# Reviewing antibody mutations against lysine–tRNA ligase

This site on lysine–tRNA ligase asks a binder to cover a surface where acidic side chains, serine hydroxyls and exposed backbone lie among small hydrophobic patches. Burying polar groups strips away their water, a cost that well-placed hydrogen bonds and complementary charges must repay.

The target sequence, possibly a single domain: MNRISVSSSNIRSIGYDPDSETLEIEFHSGGIYQYFGVPSNVYDALMSASSHGGFFAANVKDNYRWQKIL

The starting antibody Fv: VH: EVQLLESGGGLVQPGGSLRLSCAASGFTFSKSEMSWVRQAPGKGLEWVSSITRRGRSTYYADSVKGRFTISRDNSKNTLYLQMNSLRAEDTAVYYCARFLFIESGGIYIMDVWGQGTTVTVSS VL: QAVLTQPASLSASPGASASLTCTLRSGISEDFGAVYWYQQKPGSPPQYLLRYKSDSDKQQGSGVPSRFSGSKDASANAGILLISGLQSEDEADYYCMILHKLNQVFGGGTKLTVL

Folding the sequences together gives this model.
């Protein structure tokens, strides 16, 4: 999945596939995680937020099924 | 060549119902997310509702929650807005709009809007 | 009470610059995020102009002249649309929009007159 580099202390890059509604997060710690069933408005708000890490923690982390892929 | 055409507007009494349609052409409708945005006479823009590509998720402004239902039929390239329990403050031009996903920037924009259809709620 | 406030009108001369502000209501705990700008001419639907979050995170609409640009004024808690080299066709209503609590929220709009 293509990811966009972002300015964040915790998140290195963020990708999204609208067809599968899958959000992919690469952390600076080296882990890569996929979150499933993430609606596009949540992704759009994440990319628009002043703090990507803050938005992720508040709106994504505990609200969607996920898997670690690296 | 991308076109959106709204229809189904008209005059309705308070408490009544109306169904708007938006016919899409010139693009792959099933790959686009869609919104309804309204504009009351002489007023600004107000987002009403949005729907994802497959219709799995729908979103509503607080002012219309429980009264309006957005839906889509991808086999007919058509977006719908079912409006129930209409009020005078729902009087507006209703636009449908397409979201374009710009992969290189990872962002959504509303790039194409229809011409609008007018709903008047008046007794 | 409104999440976004825009001045109702603004006038400027051809060739001059116009600075259109979009102020976030005080008491909202988040910093200003990305701001979207739309132009609407009489009798027409809105058209997308640009998105601005930061100098490194911005996007210009297709075919939108570079004389349209976005910025922020942190001291005023405001997004700014700058239109330089004003032309008569820039006379329009201008709306800002943000994502607030996952919803799209528009400002009230500014009518720009070019005299």
């Amino acid at each position: 999945m293509n990811r966009i580099s972002v300015s964040s202390s915790n998140i290195r890059s963020i990708g999204y596939d609208p067809d599968s509604e899958t959000l992919e997060i690469e952390f600076h710690s080296g882990g890569i995680y996929q979150y499933f069933g993430v609606p596009s408005n949540v992704y759009d708000a994440l990319m628009s937020a002043s703090s990507h890490g803050g938005f992720f923690a508040a709106n994504v982390k505990d609200n969607y099924r996920w898997q670690k892929i690296l | 060549e991308v076109q959106l055409l709204e229809s189904g507007g008209g005059l309705v009494q308070p408490g009544g119902s109306l169904r708007l349609s938006c016919a899409a052409s010139g693009f792959t409708f099933s790959k686009s997310e869609m919104s309804w945005v309204r504009q009351a006479p002489g007023k600004g823009l107000e987002w009403v509702s949005s729907i994802t590509r497959r219709g799995r998720s729908t979103y509503y402004a607080d002012s219309v929650k429980g009264r309006f239902t957005i839906s889509r039929d991808n086999s007919k390239n058509t977006l719908y807005l079912q409006m129930n329990s209409l009020r005078a403050e729902d009087t507006a031009v209703y636009y449908c709009a397409r979201f374009l996903f710009i992969e290189s920037g990872g962002i959504y924009i509303m790039d194409v809007w229809g011409q609008g259809t007018t709903v008047t709620v008046s007794s | 009470q409104a999440v976004l406030t825009q001045p109702a009108s603004l006038s400027a001369s051809p060739g001059a610059s116009a600075s259109l502000t979009c102020t976030l209501r005080s008491g909202i705990s988040e910093d200003f995020g990305a701001v979207y700008w739309y132009q609407q001419k009489p009798g027409s639907p809105p058209q997308y102009l640009l998105r601005y979050k930061s100098d490194s995170d911005k996007q210009q609409g297709s075919g939108v002249p570079s004389r349209f640009s976005g910025s922020k004024d942190a001291s005023a808690n405001a997004g700014i649309l700058l239109i330089s080299g004003l032309q008569s066709e820039d006379e329009a209503d201008y709306y800002c929009m943000i994502l607030h609590k996952l919803n799209q929220v528009f400002g009230g709009g500014t009518k720009l007159t070019v005299l």

All structures and binding outcomes here are computational estimates, and none has been measured. Binder residues are marked HC (heavy chain) or LC (light chain), and unmarked residues belong to the target. Numbering is sequential along each chain and follows no antibody scheme.

## Trial 1: HC S104A and LC L99F

The predicted effect of this pair on binding is strongly favorable. LC Phe99 in CDR-L3 rests against Asp44 and Ala45, as the leucine does, while HC position 104 in CDR-H3 only grazes Ile4 with either side chain. HC Phe101 loses its contact with Pro18. The larger ring may cover the target helix better, but neither mutation is tested alone. Both enter the running best.

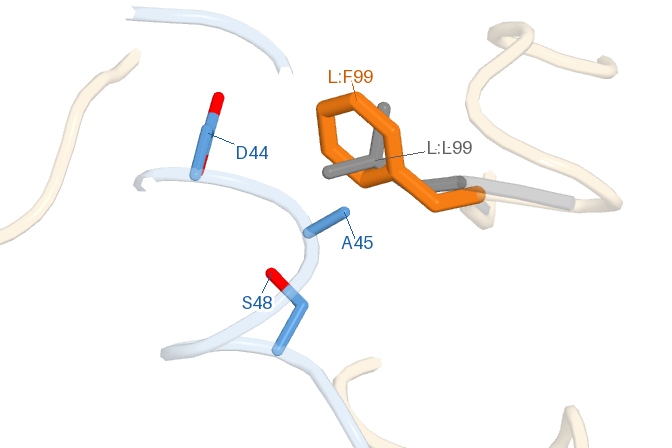
LC L99F beside target Asp44, Ala45 and Ser48, with the old side chain gray, the new one orange and target residues blue. Only one of the repeated predictions is pictured each time, with dashes for its possible hydrogen bonds; some don't hold up in repeat predictions, and the text doesn't count them.

## Trial 2: LC E30D and LC F99L

Modelled engagement of the target wanes sharply, and the binder sits differently. In CDR-L1, LC Asp30 lacks the backbone hydrogen bond that the glutamate makes to Ser50. LC Leu99 leaves Asp44 and Ala45 and merely brushes Arg65. Since leucine reaches that helix in the starting design, its return alone is an unlikely explanation for the shift. Neither mutation is kept.

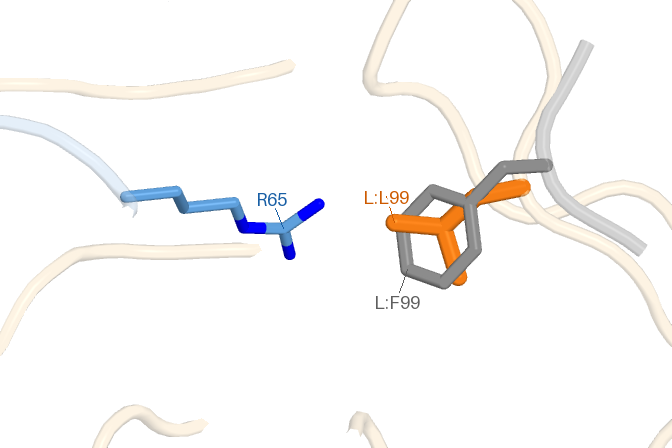
LC F99L near target Arg65, with the old binder laid onto the new pose.

## Trial 3: HC R53K and HC G106Y

With these mutations, predicted affinity falls steeply. In the running best, HC Arg53 in CDR-H2 lies against Pro18 and forms a salt bridge with Asp19, while the backbone of HC Gly106 in CDR-H3 hydrogen-bonds to Tyr43. The variant cannot be placed reliably, so its contacts are unknown. Lysine may be a poor substitute for the flat guanidinium group, or tyrosine may crowd the loop. The pair is dropped.

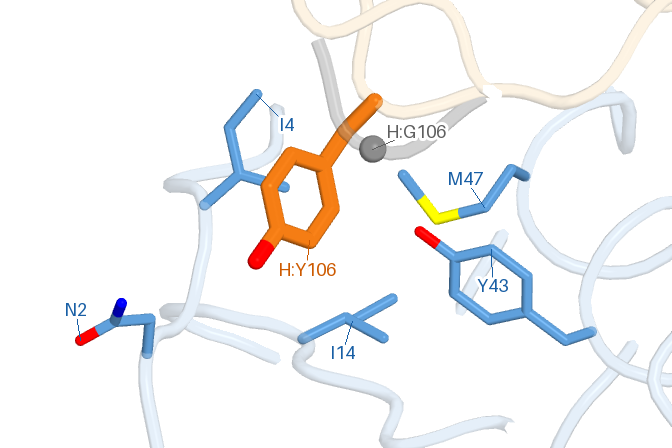
HC G106Y with target Asn2, Ile4, Ile14, Tyr43 and Met47.

## Trial 4: HC R54H and HC R56K

The computed effect on binding is about neutral. HC Arg54 hydrogen-bonds to the backbone of Asp19, and histidine likewise bonds to that residue while resting against it. HC Lys56 takes over the arginine's contact with Glu21. These CDR-H2 positions seem to accept other polar partners for the acidic patch. The running best stays unchanged.

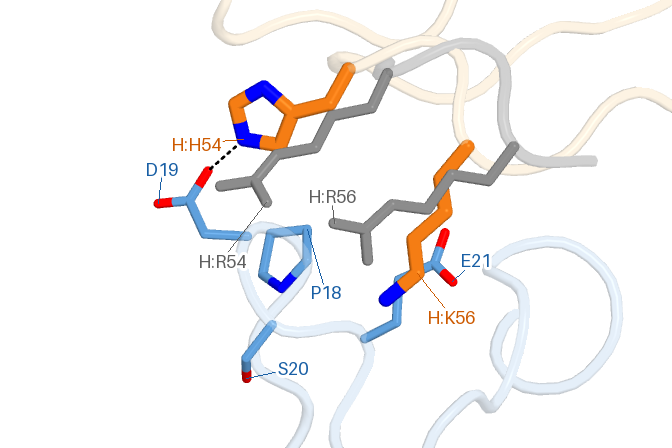
HC R54H and HC R56K beside target Pro18, Asp19, Ser20 and Glu21.

## Trial 5: HC F101R and LC F32I

For binding, this pair is predicted to be highly detrimental. HC Phe101 in CDR-H3 packs against Tyr43, whereas arginine only skims Tyr16, Pro18 and Tyr43. LC position 32 in CDR-L1 stays marginal to Ser50, whose hydrogen bond passes from the backbone of LC Glu30 to that of LC Asp31. Trading aromatic packing for a charge is a plausible cause of the loss. The variant is set aside.

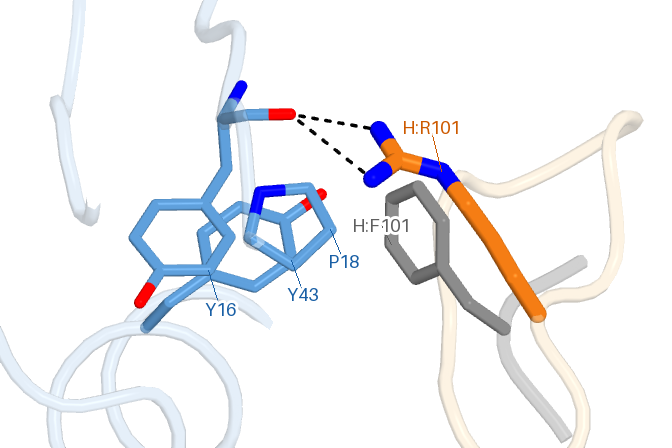
HC F101R among target Tyr16, Pro18 and Tyr43.

## Trial 6: HC Y108K and LC K53V

Versus the running best, this variant is expected to bind far worse. HC Tyr108 in CDR-H3 spans Ser40, Tyr43 and Asp44, and LC Lys53 in CDR-L2 hydrogen-bonds to His52 and the backbone of Met47 and Ala49. No dependable arrangement emerges for their replacements. Lysine lacks tyrosine's broad face and valine's side chain cannot donate hydrogen bonds, so either could be responsible. Neither carries forward.

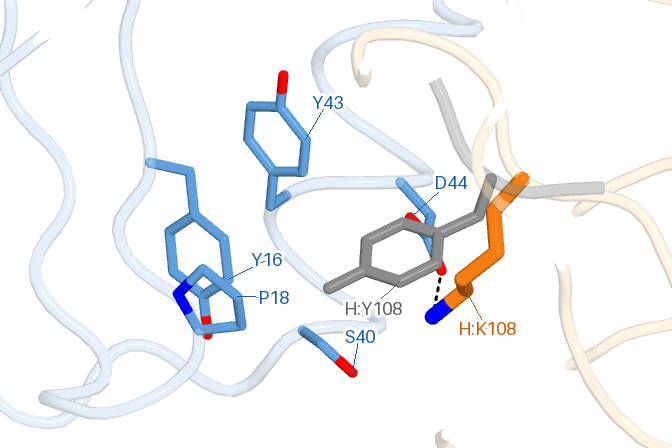
HC Y108K with target Tyr16, Pro18, Ser40, Tyr43 and Asp44.

## Trial 7: HC R54Y and LC Y36H

The predicted effect is strongly unfavorable. HC Tyr54 replaces the arginine's bond to the Asp19 backbone with its own hydrogen bond and packing at that residue. In CDR-L1, LC Tyr36 hydrogen-bonds to Ser48, which the shorter histidine scarcely reaches. That lost reach may explain the result, although removing a positive charge near Asp19 could contribute. Both mutations are discarded.

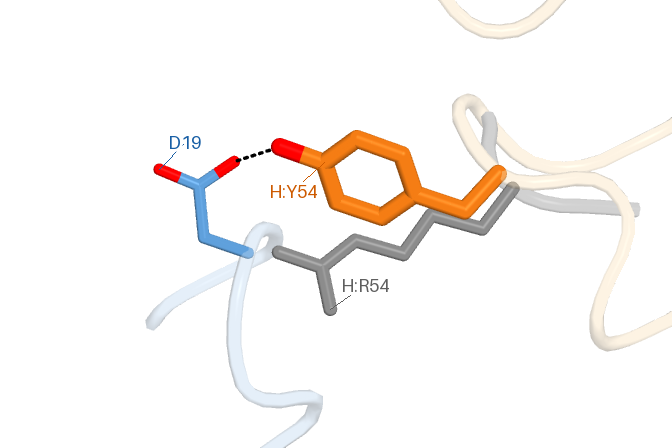
HC R54Y beside target Asp19.

## Trial 8: LC F99L and LC Q104Y

Modelled engagement of the target intensifies. LC Gln104 in CDR-L3 has no stable contact, but tyrosine lies against Asp44 and hydrogen-bonds to it. LC Leu99 keeps the phenylalanine's contacts with Asp44 and Ala45. Elsewhere, HC Thr52 gains a hydrogen bond to Glu21, the LC Leu102 backbone bonds to Asn41, and HC Phe101 regains Pro18.

A new donor for Asp44 plausibly eases its burial, though the tyrosine's share is not isolated. The running best now differs from the start by HC S104A and LC Q104Y.

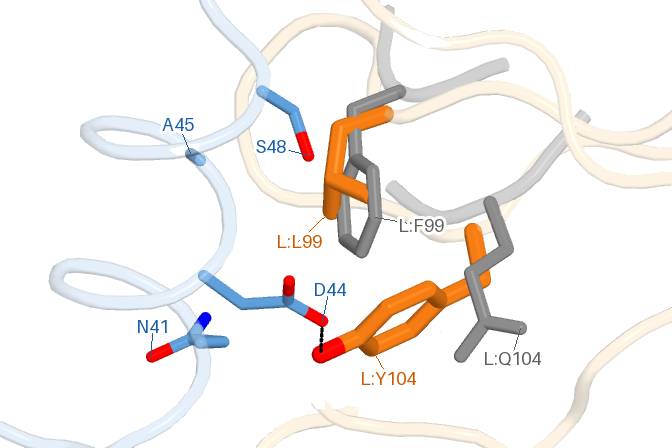
LC F99L and LC Q104Y beside target Asn41, Asp44, Ala45 and Ser48.

## Trial 9: HC Y108T and LC K53Y

With this pair introduced, predicted affinity falls. HC Thr108 hydrogen-bonds to Asp44 but gives up the ring's packing across Ser40, Tyr43 and Asp44. LC Tyr53 preserves the lysine's contacts with Ser48, Ala49 and His52, adding more packing and a bond to the Ser50 backbone. Meanwhile, Asp44 loses its bond from LC Tyr36 and its packing with LC Tyr104. The losses along the helix seem to outweigh the gains, and the running best stands.

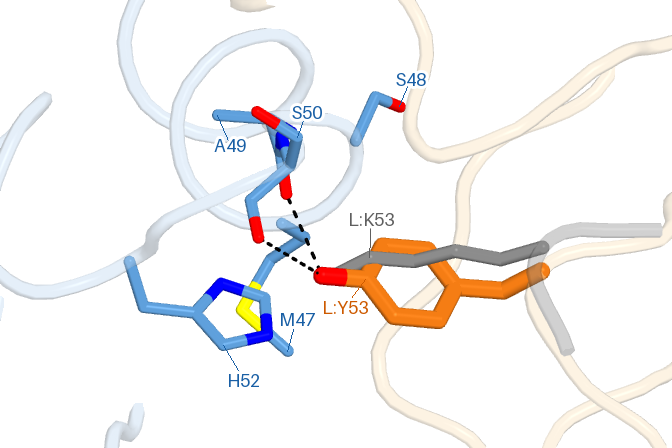
LC K53Y with target Met47, Ser48, Ala49, Ser50 and His52.

## Trial 10: HC Y108T and LC L99F

The computed effect on binding is very unfavorable. In place of the tyrosine's broad packing, HC Thr108 forms hydrogen bonds with Ser40, Asn41 and Asp44. LC Phe99 keeps the leucine's contact with Ala45 but trades Asp44 for Asn41 and Val42. CDR-H2 also adjusts: Glu21 exchanges its bond with HC Thr52 for a salt bridge with HC Arg56, while HC Ser57 releases Pro39 and HC Tyr59 releases Ser40.

Both variants carrying HC Thr108 fare worse, suggesting that hydrogen bonds do not replace the ring here. This pair is dropped too.

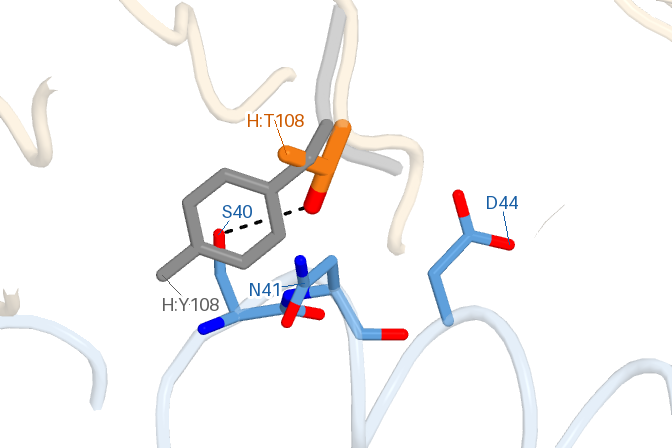
HC Y108T near target Ser40, Asn41 and Asp44, with the old binder laid onto the new pose.

## Trial 11: LC A34T and LC R51W

These mutations are predicted to be severely detrimental to binding. LC Ala34 in CDR-L1 nestles against Ser48, close enough for their backbones to hydrogen-bond, and the framework residue LC Arg51 bonds to the Met47 backbone. The variant yields no trustworthy complex. A branched threonine might obstruct the close approach, or a bulky tryptophan might fit poorly in place of arginine. Neither is retained.

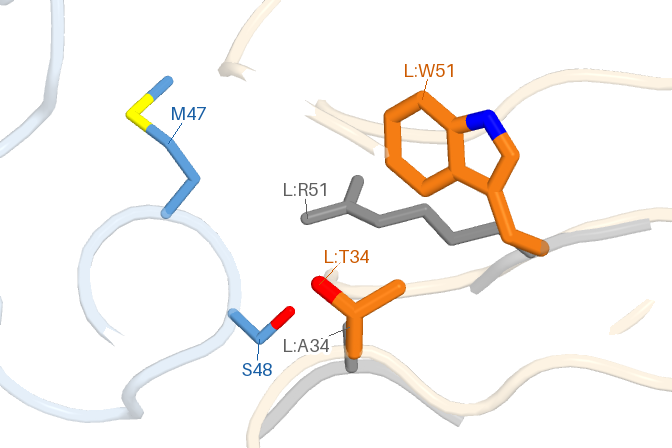
LC A34T and LC R51W near target Met47 and Ser48, with the variant laid onto the earlier design's pose.

## Trial 12: HC Y59D and LC Y36A

Compared with the running best, this variant is expected to bind much worse. HC Tyr59 in CDR-H2 covers Pro39 and Asn41 and bonds to Ser40, whereas aspartate only bonds to Asn41 and brings negative charge toward an acidic surface. LC Ala36 loses the tyrosine's bonds to Asp44 and Ser48. The HC Gly106 bond to Tyr43 and LC Tyr104 packing against Asp44 also disappear. Either tyrosine's removal could account for the drop, and both stay in the running best.

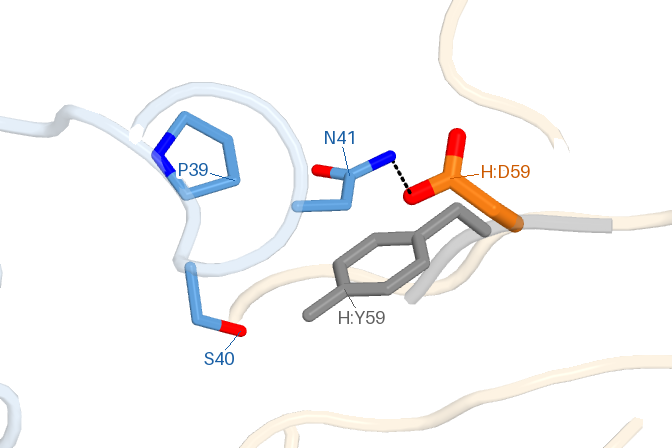
HC Y59D beside target Pro39, Ser40 and Asn41.

## Trial 13: HC G105R and LC F32I

The predicted effect on binding is favorable. Before and after, HC position 105 in CDR-H3 only grazes Ile4, and LC position 32 only grazes Ser50. The backbone bond to Ser50 again moves from LC Glu30 to LC Asp31, while packing fades between HC Ser57 and Pro39 and between LC Tyr104 and Asp44. These contacts do not explain the gain.

Both mutations join the running best. The tolerance of LC F32I here points to HC F101R as the likelier liability in trial 5.

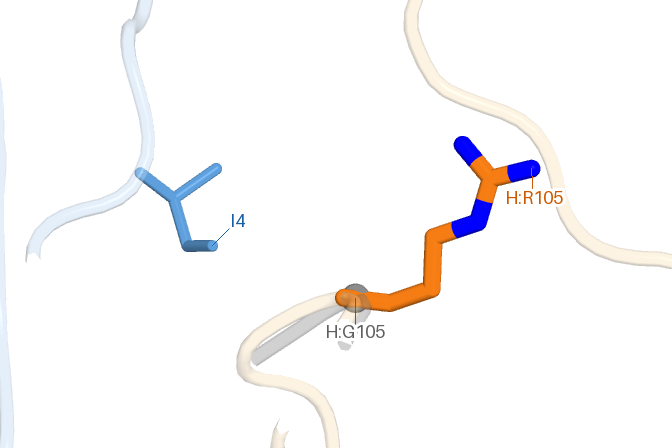
HC G105R near target Ile4.

## Trial 14: HC S57R and LC L102H

Modelled engagement weakens greatly. HC Ser57 in CDR-H2 has only glancing contact with Glu21 and Pro39. LC Leu102 in CDR-L3 sits on the hydrophobic Val42 and Phe55, with its backbone bonded to Asn41. The variant's placement is too uncertain to read new contacts. Histidine may suit that nonpolar patch poorly, though crowding by arginine is also possible. The pair is not kept.

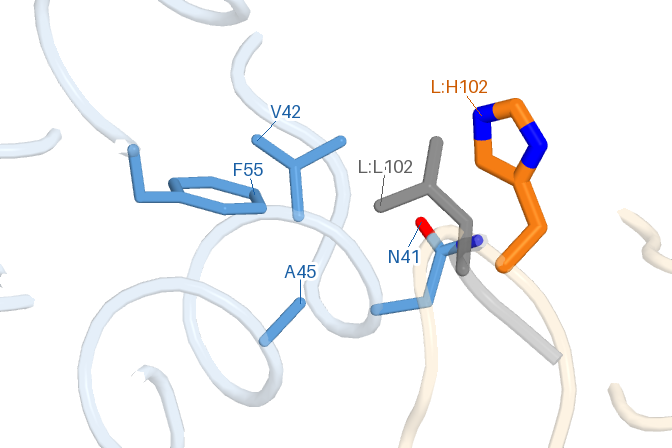
LC L102H near target Asn41, Val42, Ala45 and Phe55, with the variant laid onto the earlier design's pose.

## Trial 15: HC S57G and LC Y36M

With these mutations, predicted affinity declines. HC Gly57 gives up the serine's faint contacts with Glu21 and Pro39, and LC Met36 offers nothing in place of the bonds to Asp44 and Ser48. Histidine, alanine and methionine at LC position 36 all accompany losses, which suggests a need for tyrosine's far-reaching hydroxyl, although each comes with another mutation. The running best is unchanged.

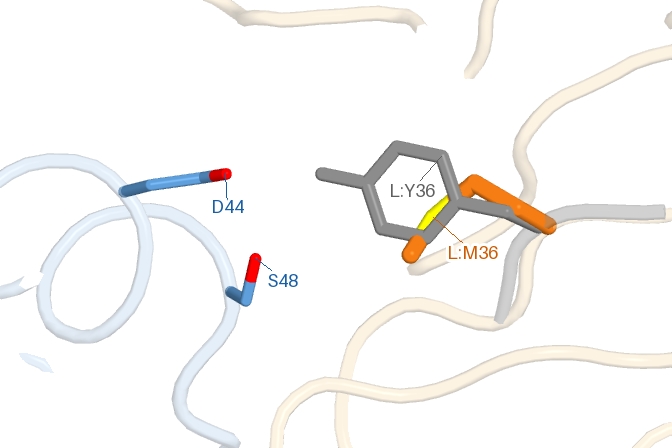
LC Y36M beside target Asp44 and Ser48.

## HC S104A, HC G105R, LC F32I and LC Q104Y together

The best design overall comes from trial 13. It is predicted to bind far better than the start, and its interface is modelled with confidence.

Its sequence: VH: EVQLLESGGGLVQPGGSLRLSCAASGFTFSKSEMSWVRQAPGKGLEWVSSITRRGRSTYYADSVKGRFTISRDNSKNTLYLQMNSLRAEDTAVYYCARFLFIEARGIYIMDVWGQGTTVTVSS VL: QAVLTQPASLSASPGASASLTCTLRSGISEDIGAVYWYQQKPGSPPQYLLRYKSDSDKQQGSGVPSRFSGSKDASANAGILLISGLQSEDEADYYCMILHKLNYVFGGGTKLTVL

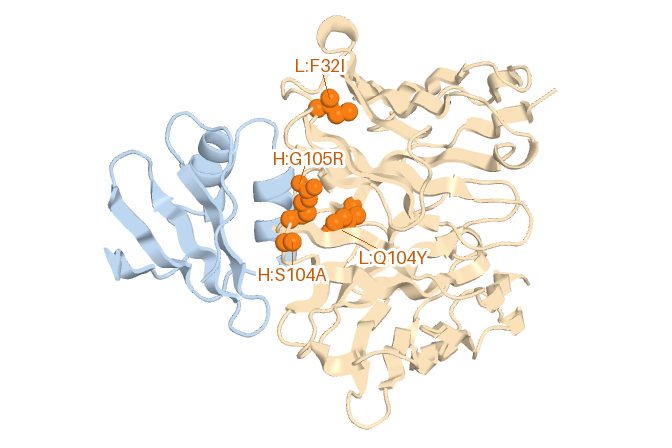
The whole final complex, with the target pale blue, the binder pale orange and side chains that differ from the start as orange spheres.

Because the mutations come in pairs, preferences at single positions remain inferences. Along the target's central helix and beside it, the predictions favor aromatic cover: HC Tyr108 across Ser40, Tyr43 and Asp44, HC Phe101 on Pro18 and Tyr43, and HC Tyr59 on Pro39 and Asn41. They also favor hydroxyl donors to Asp44 from LC Tyr36 and LC Tyr104, and a hydrophobic LC Leu102 against Val42 and Phe55. Whether leucine or phenylalanine suits LC position 99 appears to depend on the accompanying residues.

At the acidic Asp19 and Glu21, the favored designs keep HC Arg53, with some latitude for histidine and lysine at HC positions 54 and 56. From Met47 to His52, they keep a small LC Ala34 and the long donors LC Arg51 and LC Lys53. The predictions argue against replacing the central rings with small or charged residues, and against adding bulk at HC Gly106 or LC Ala34, where the binder's own backbone meets the target.